Researcher: Which surface does this antibody Fv cover on its target, an Lrp/AsnC family transcriptional regulator from TACK group archaea?

Target: MYALTVKAYVLIQVTPGKTDEILEQLVKIQGVKQASPVTGRYDIIAYVEAESIADLGRIVTRSIRAISGVLSTETAVVISS

Starting Fv: VH: EVQLEQSGAELMKPGASVKISCKATGYAVTEFNMEWIKQRPGHSLEWIGEIDPGIGYTYYNEKVKGKVTFTADASSNTAYMQLSSLTSEDSAVYYCARGGLNYKYWGQGTTLTVSS VL: DIELTQSPATLSVTPGDSVSLSCRASQSVSLELHWYQQKSHESPRLLIKYASELVSGIPSRFSGSGSGTDFTLSINSVETEDFGVYFCQQGKYRPATFGGGTKLDIK

This is the structural model for those sequences.
Amino acid sequence: MYALTVKAYVLIQVTPGKTDEILEQLVKIQGVKQASPVTGRYDIIAYVEAESIADLGRIVTRSIRAISGVLSTETAVVISS
Amino acid sequence: EVQLEQSGAELMKPGASVKISCKATGYAVTEFNMEWIKQRPGHSLEWIGEIDPGIGYTYYNEKVKGKVTFTADASSNTAYMQLSSLTSEDSAVYYCARGGLNYKYWGQGTTLTVSS
Amino acid sequence: DIELTQSPATLSVTPGDSVSLSCRASQSVSLELHWYQQKSHESPRLLIKYASELVSGIPSRFSGSGSGTDFTLSINSVETEDFGVYFCQQGKYRPATFGGGTKLDIK
Repeated sequence: MYALTVKAYVLIQVTPGKTDEILEQLVKIQGVKQASPVTGRYDIIAYVEAESIADLGRIVTRSIRAISGVLSTETAVVISS
Repeated sequence: EVQLEQSGAELMKPGASVKISCKATGYAVTEFNMEWIKQRPGHSLEWIGEIDPGIGYTYYNEKVKGKVTFTADASSNTAYMQLSSLTSEDSAVYYCARGGLNYKYWGQGTTLTVSS
Repeated sequence: DIELTQSPATLSVTPGDSVSLSCRASQSVSLELHWYQQKSHESPRLLIKYASELVSGIPSRFSGSGSGTDFTLSINSVETEDFGVYFCQQGKYRPATFGGGTKLDIK
């Protein structure tokens, strides 16, 4: 048996004008591998890897959501390959 | 079971380069970060940086930018750390560890001695 | 970078004593603080993760507490195999950082 990392995209809405500032903070968070500004109803998509669902929850709630100017997050866990 | 096996001790002269390997067994090296940690004698542990071989991601501690390069080879299931322009301050034990928010799986360490 | 300050630097005890080791962070790391034991010529061994979660296989005499900036590792009834150096580590922000260590000496 070989457990694999939990992989997720975290879809982030931010305070207008704060996108670059928040991107710089996101890439310093352990577990955040990429963060890209995007168009549409979200402002940033972050790619996050964690060793478990619990660790993913810790990254999102304790680190990502704690950034000043993050208005909302939605987490999409990768379900396969 | 997860194991990380590092290459053997190195004795090097100032100005040379060295490449330390870390072979993973029990999982595919592309599925987790490999992180590298330095410990000089009598000092605490110092995080050097990380590589995610699956997506080609690296992140280096600002203190070591320009000195260190991480690579990995999926076919041999091995991660590498190259140190360049060696000085006596590079003398230390270097560990690889499987990444995360904390470090459960560590290599046995590779001792690097830099002396003239 | 987040600085972790451990105290005391050295602690000498008799087997059976109970001890507490301190780790203080220069800024809040919430619960993202982990504890390791390192014996001579060995790699570190994870004892406690996320401030208070005992790692599988670690004796229950080890426990952790704290949040934010102030954290404690406790060993209830120290045994002779417990001597070594103990490090705290924060895993919230890059770079990951470690405390300077507390050396536990057995009298």

Modeller: It spans the target's N-terminal segment, a strand surface around K33, the loop around Q30 and a helix bearing R58 and R62. Numbering runs sequentially along each chain. Binder residues carry HC or LC, for heavy or light chain; unprefixed residues are the target's. Every structure and binding outcome here is computed, not measured.

Researcher: The first step is HC G99->A, where glycine grazes E51. Does it gain or lose affinity?

Modeller: Predicted affinity falls sharply, with no reliable pose. So faint a contact doesn't explain that; the loop may depend on glycine's flexibility.

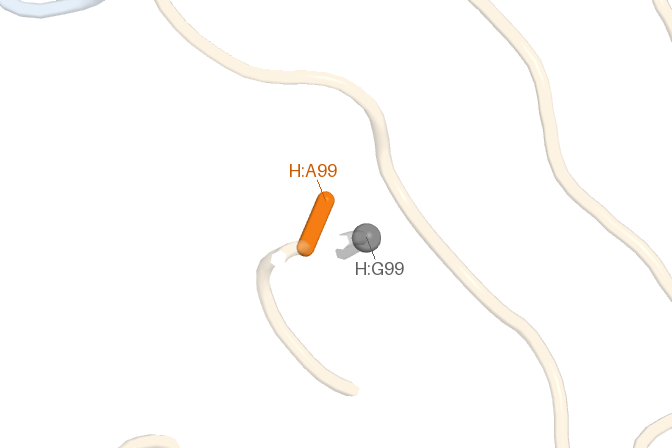
HC G99->A, with no target residue near enough to draw; close-ups show old side chains gray, new ones orange and target residues blue. Each close-up shows one of several predicted models, with close polar atoms joined by dashes; the discussion ignores those that don't recur across predictions.

Researcher: HC F32 rests against A3, L4, T5 and E51, and HC E35 brushes Q30. Could HC F32->Q with HC E35->A cost some grip?

Modeller: Yes, the modelled grip loosens greatly and the pose becomes uncertain. Either substitution could be responsible.

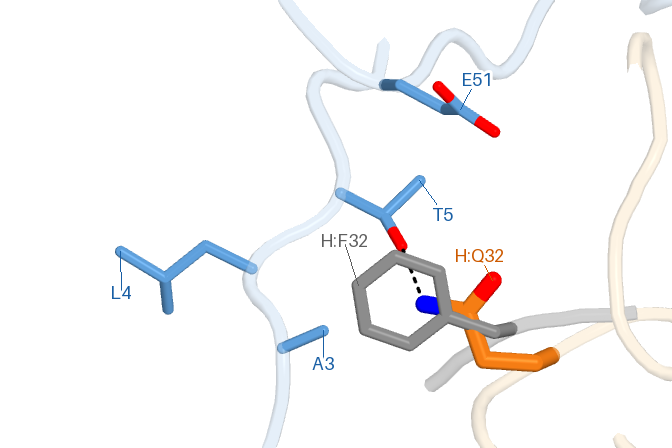
HC F32->Q beside A3, L4, T5 and E51.

Researcher: HC Y57 lies against K33. LC R94 hydrogen-bonds to the backbone of V27, K28, I29 and V32. Do HC Y57->W and LC R94->Y strengthen or weaken binding?

Modeller: They are predicted to weaken it, leaving no dependable pose. Tyrosine probably cannot replace arginine's several hydrogen-bond donors, though the tryptophan may contribute.

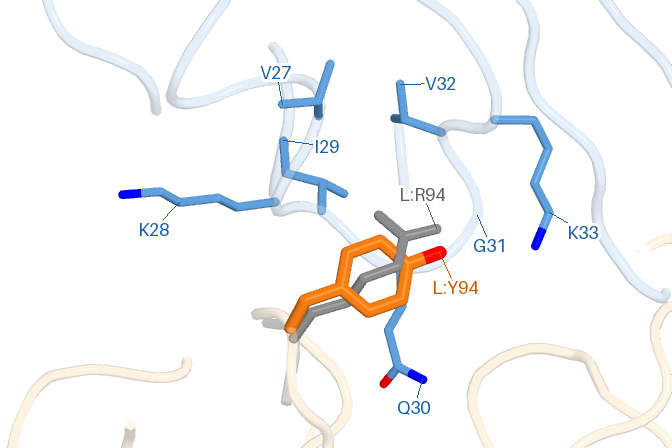
LC R94->Y beside target residues V27 through K33.

Researcher: LC S30 only skims R62. How does LC S30->R affect affinity?

Modeller: The predicted loss is large, and placement is uncertain. Repulsion between the two arginines is plausible.

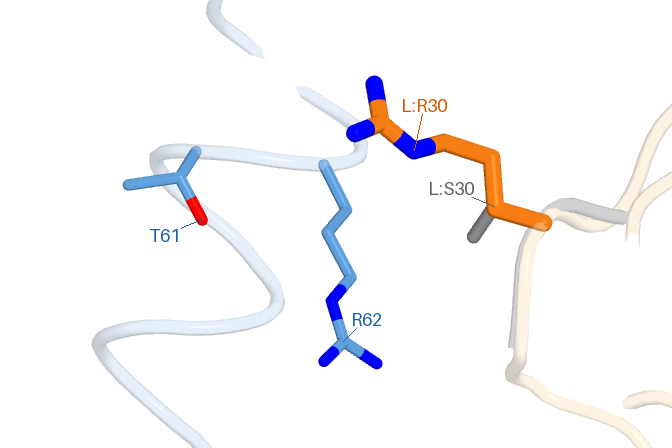
LC S30->R near T61 and R62.

Researcher: HC I55 sits against K33 and Y47. Could HC I55->V loosen the grip?

Modeller: Yes, it loosens in the prediction, without a trustworthy pose. Valine, one carbon smaller, may cover that strand surface less well.

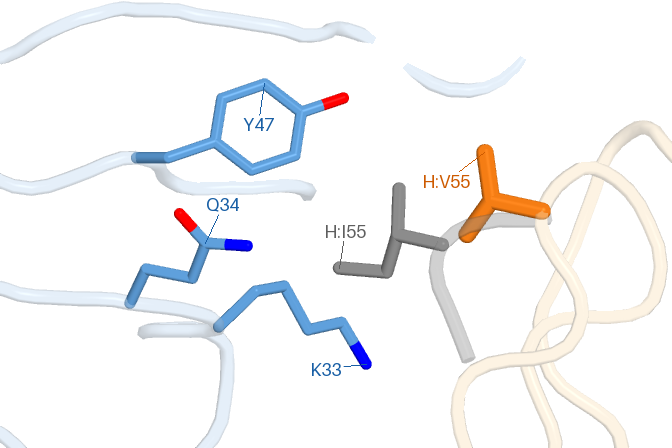
HC I55->V near K33, Q34 and Y47.

Researcher: HC D52 forms a salt bridge with K33, close to acidic E49. LC K92 hydrogen-bonds to the Q30 and R62 backbones and touches S63. What do HC D52->N and LC K92->M do?

Modeller: They weaken predicted binding, and the pose is unresolved. Losing the salt bridge may matter, but this step cannot separate the substitutions.

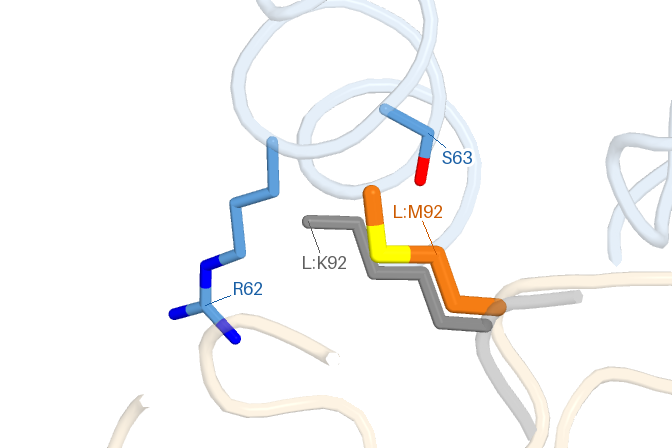
LC K92->M beside R62 and S63.

Researcher: Next come LC G91->R, where glycine grazes Q30, and LC R94->N, at the arginine holding the target's backbone. Is affinity gained or lost?

Modeller: Much is predicted to be lost, with no credible pose. Asparagine may be too short for those bonds, and the new arginine may crowd the loop.

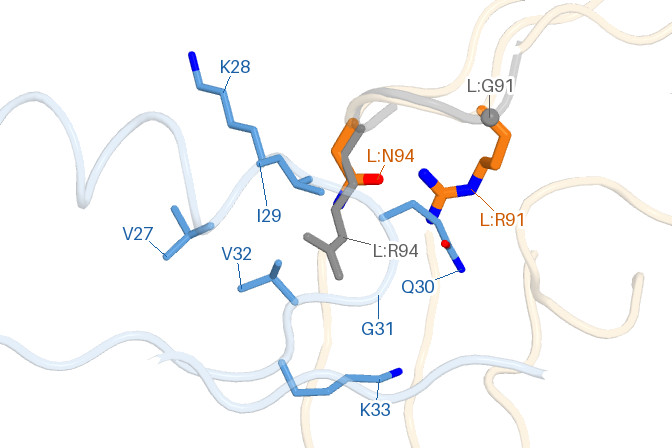
LC R94->N and LC G91->R near V27 through K33.

Researcher: HC I55 contacts K33 and Y47, while LC E53 pairs with R58. Could HC I55->R plus LC E53->G cost grip?

Modeller: Yes, a great deal in the model, which settles on no pose. Placing a positive charge near K33 and removing R58's acidic partner could both hurt.

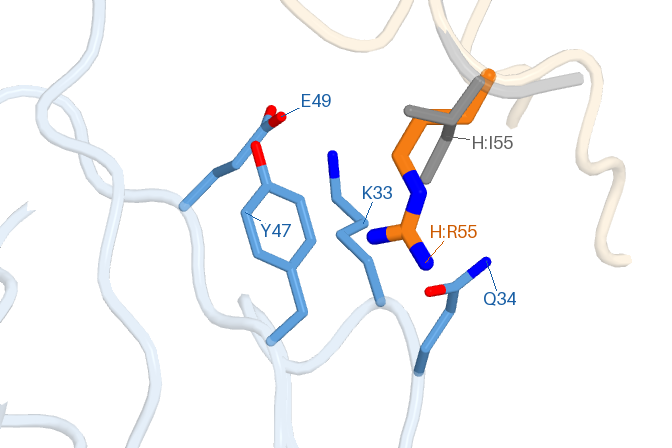
HC I55->R, laid onto the earlier design's pose, near K33, Q34, Y47 and E49.

Researcher: Does HC Y57->F, changing the ring against K33, strengthen or weaken binding?

Modeller: It is predicted to strengthen it greatly, and this variant becomes the parent sequence. Phenylalanine still lies against K33, so the contacts don't explain the gain. Perhaps the hydroxyl was costly to bury beside lysine's hydrocarbon stem.

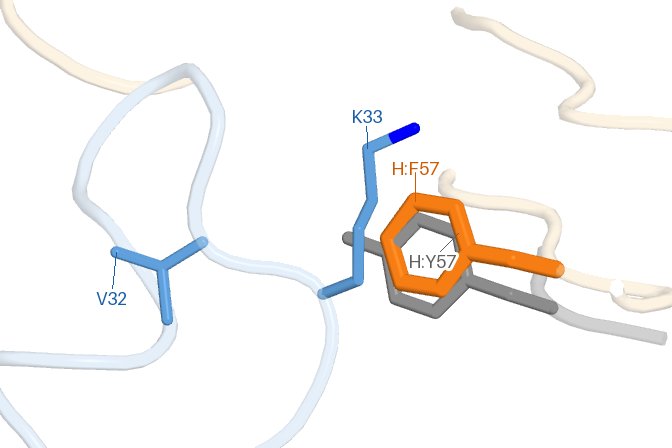
HC Y57->F beside V32 and K33.

Researcher: HC E31 now touches L4 and hydrogen-bonds to T5 through the backbone. What happens to affinity with HC E31->D and HC F57->Y, restoring tyrosine against K33?

Modeller: Computed affinity drops steeply. Both positions keep their contacts, but HC I55 leaves K33. The returning hydroxyl is a likely contributor, although aspartate may share the blame.

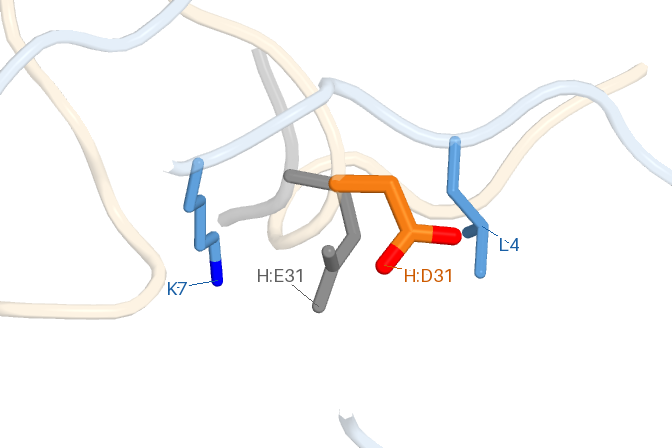
HC E31->D near L4 and K7.

Researcher: HC G99 skims E51, and LC L31 leans on R62. Could HC G99->Y with LC L31->E loosen the grip?

Modeller: Yes, the predicted grip loosens. Tyrosine merely brushes Q30, G31 and E51, while glutamate adds a salt bridge to R62. Those contacts don't account for the loss; giving up glycine or leucine may outweigh the new ion pair.

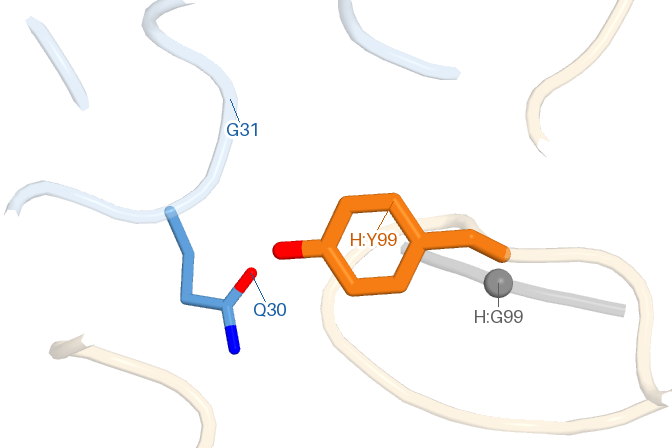
HC G99->Y near Q30 and G31.

Researcher: LC E32 pairs with R62, and LC K92 contacts Q30, R62 and S63. Do LC E32->D and LC K92->M strengthen or weaken binding?

Modeller: They strengthen predicted binding, and both enter the parent sequence. Aspartate keeps the salt bridge. Methionine retains the backbone bond to Q30 and lies against R62 and S63. HC E35 gains a hydrogen bond to Q30, and LC S30 meets R62. Removing positive charge beside this basic helix may help, but neither substitution is isolated.

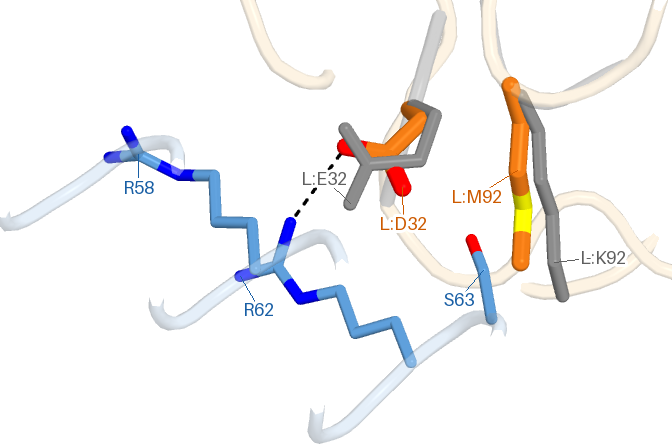
LC K92->M and LC E32->D near R58, R62 and S63.

Researcher: LC R94 still holds the target's backbone and also hydrogen-bonds to Q30. Does LC R94->F gain or lose affinity?

Modeller: It loses heavily in the prediction, and no convincing pose remains. This lone substitution suggests that arginine's hydrogen bonds matter, since a phenyl ring donates none.

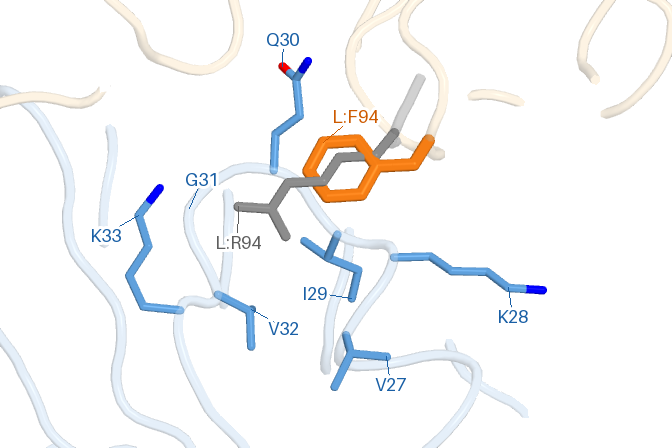
LC R94->F beside V27 through K33.

Researcher: HC E31 now touches just L4; LC M92 contacts Q30, R62 and S63. Could HC E31->D and LC M92->Y cost grip?

Modeller: Yes, the modelled grip is far looser. Aspartate trades L4 for a backbone bond to T5. Tyrosine touches S63 and bonds to R62's backbone, but loses Q30. The LC D32 salt bridge and HC L101's contact with D55 also vanish, perhaps because the ring displaces its neighbours.

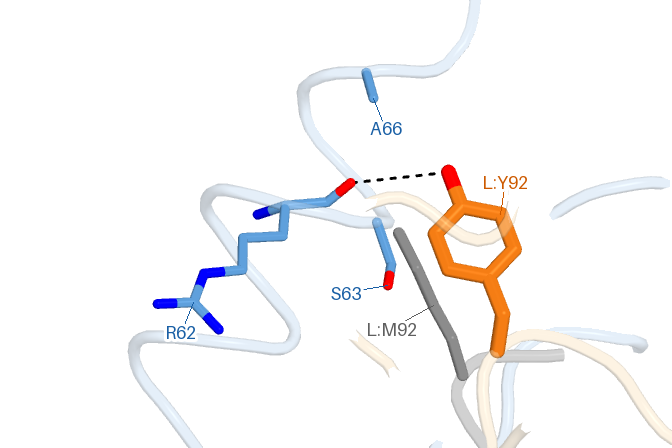
LC M92->Y near R62, S63 and A66.

Researcher: Does HC F32->T, replacing the ring on A3, L4, T5 and E51, strengthen or weaken binding?

Modeller: Neither; predicted binding stays about the same, and the parent sequence is kept. Threonine hydrogen-bonds to E51, possibly offsetting the lost packing, including that of HC E31 on L4.

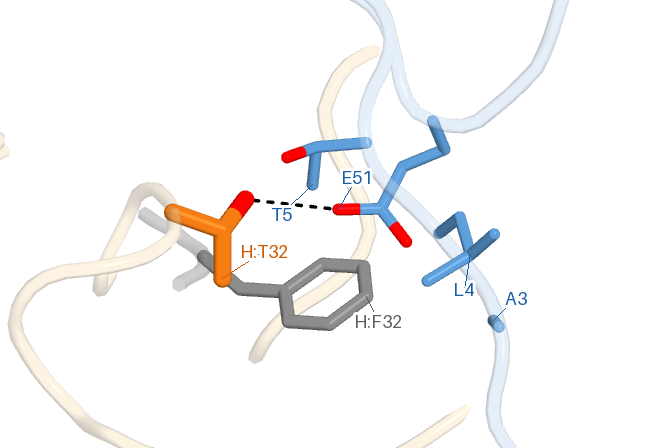
HC F32->T beside A3, L4, T5 and E51.

Researcher: LC L31 rests on R62; LC Y50 hydrogen-bonds to D55 and lies against R58. How do LC L31->E and LC Y50->G change affinity?

Modeller: Predicted affinity falls. Glutamate pairs with R62, but glycine makes no lasting contact, and the LC D32 and LC E53 salt bridges disappear. The tyrosine may brace this helix, and glutamate may compete for R62.

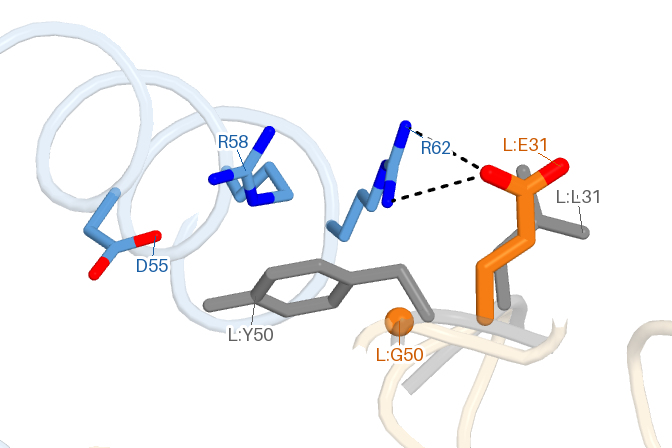
LC Y50->G and LC L31->E near D55, R58 and R62.

Researcher: HC E31 touches L4, and HC N33 hydrogen-bonds to K33. Could HC E31->N with HC N33->D cost grip?

Modeller: No, the predicted grip tightens, and both are carried forward. Asparagine keeps L4 and adds backbone hydrogen bonds at A3 and T5. Aspartate forms a salt bridge with K33, despite nearby E49. HC A28 reaches Y2, and LC M92 shifts from R62 to R58 and I59. Either substitution could drive the gain.

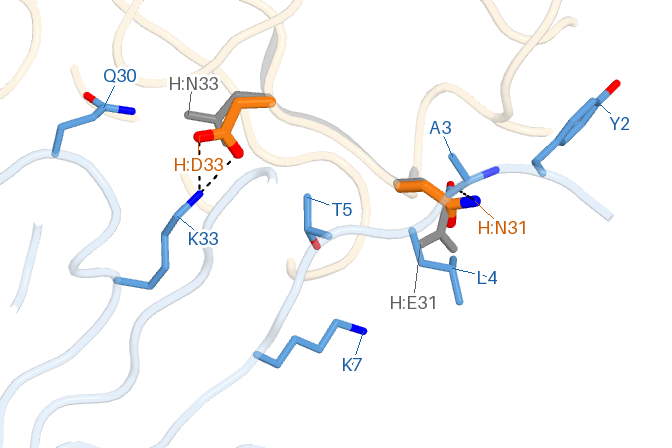
HC E31->N and HC N33->D near A3, L4, T5 and K33.

Researcher: Which design is best overall?

Modeller: This last one, combining HC E31->N, HC N33->D, HC Y57->F, LC E32->D and LC K92->M. It is predicted to bind far better than the start, with a confidently modelled interface.

Final Fv: VH: EVQLEQSGAELMKPGASVKISCKATGYAVTNFDMEWIKQRPGHSLEWIGEIDPGIGFTYYNEKVKGKVTFTADASSNTAYMQLSSLTSEDSAVYYCARGGLNYKYWGQGTTLTVSS VL: DIELTQSPATLSVTPGDSVSLSCRASQSVSLDLHWYQQKSHESPRLLIKYASELVSGIPSRFSGSGSGTDFTLSINSVETEDFGVYFCQQGMYRPATFGGGTKLDIK

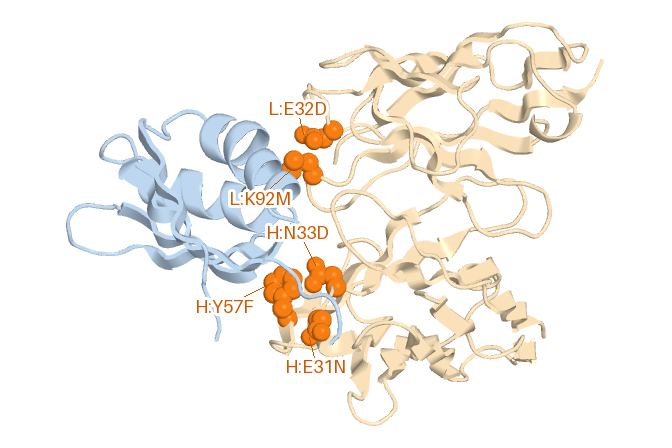
The final complex, with the target pale blue, the binder pale orange and side chains differing from the start as orange spheres.

Researcher: What does this target want from a binder?

Modeller: The predictions favor arginine at LC 94, donating hydrogen bonds to the backbone around the Q30 loop. Around K33, they favor acids at HC 33 and HC 52, with hydrophobic cover from HC I55 and HC F57, the clearest single gain. The basic helix suits LC D32 and LC E53 as charge partners, with LC L31, LC Y50 and LC M92 packed alongside. The N-terminal segment suits backbone hydrogen bonding from HC N31, and accepts phenylalanine or threonine at HC 32.

They discourage replacing LC R94 or HC G99, shortening HC I55, restoring the hydroxyl at HC 57 and putting arginine at LC 30. Variants with HC D31 or LC E31 also fare worse, though always alongside another substitution, so those cautions are less certain.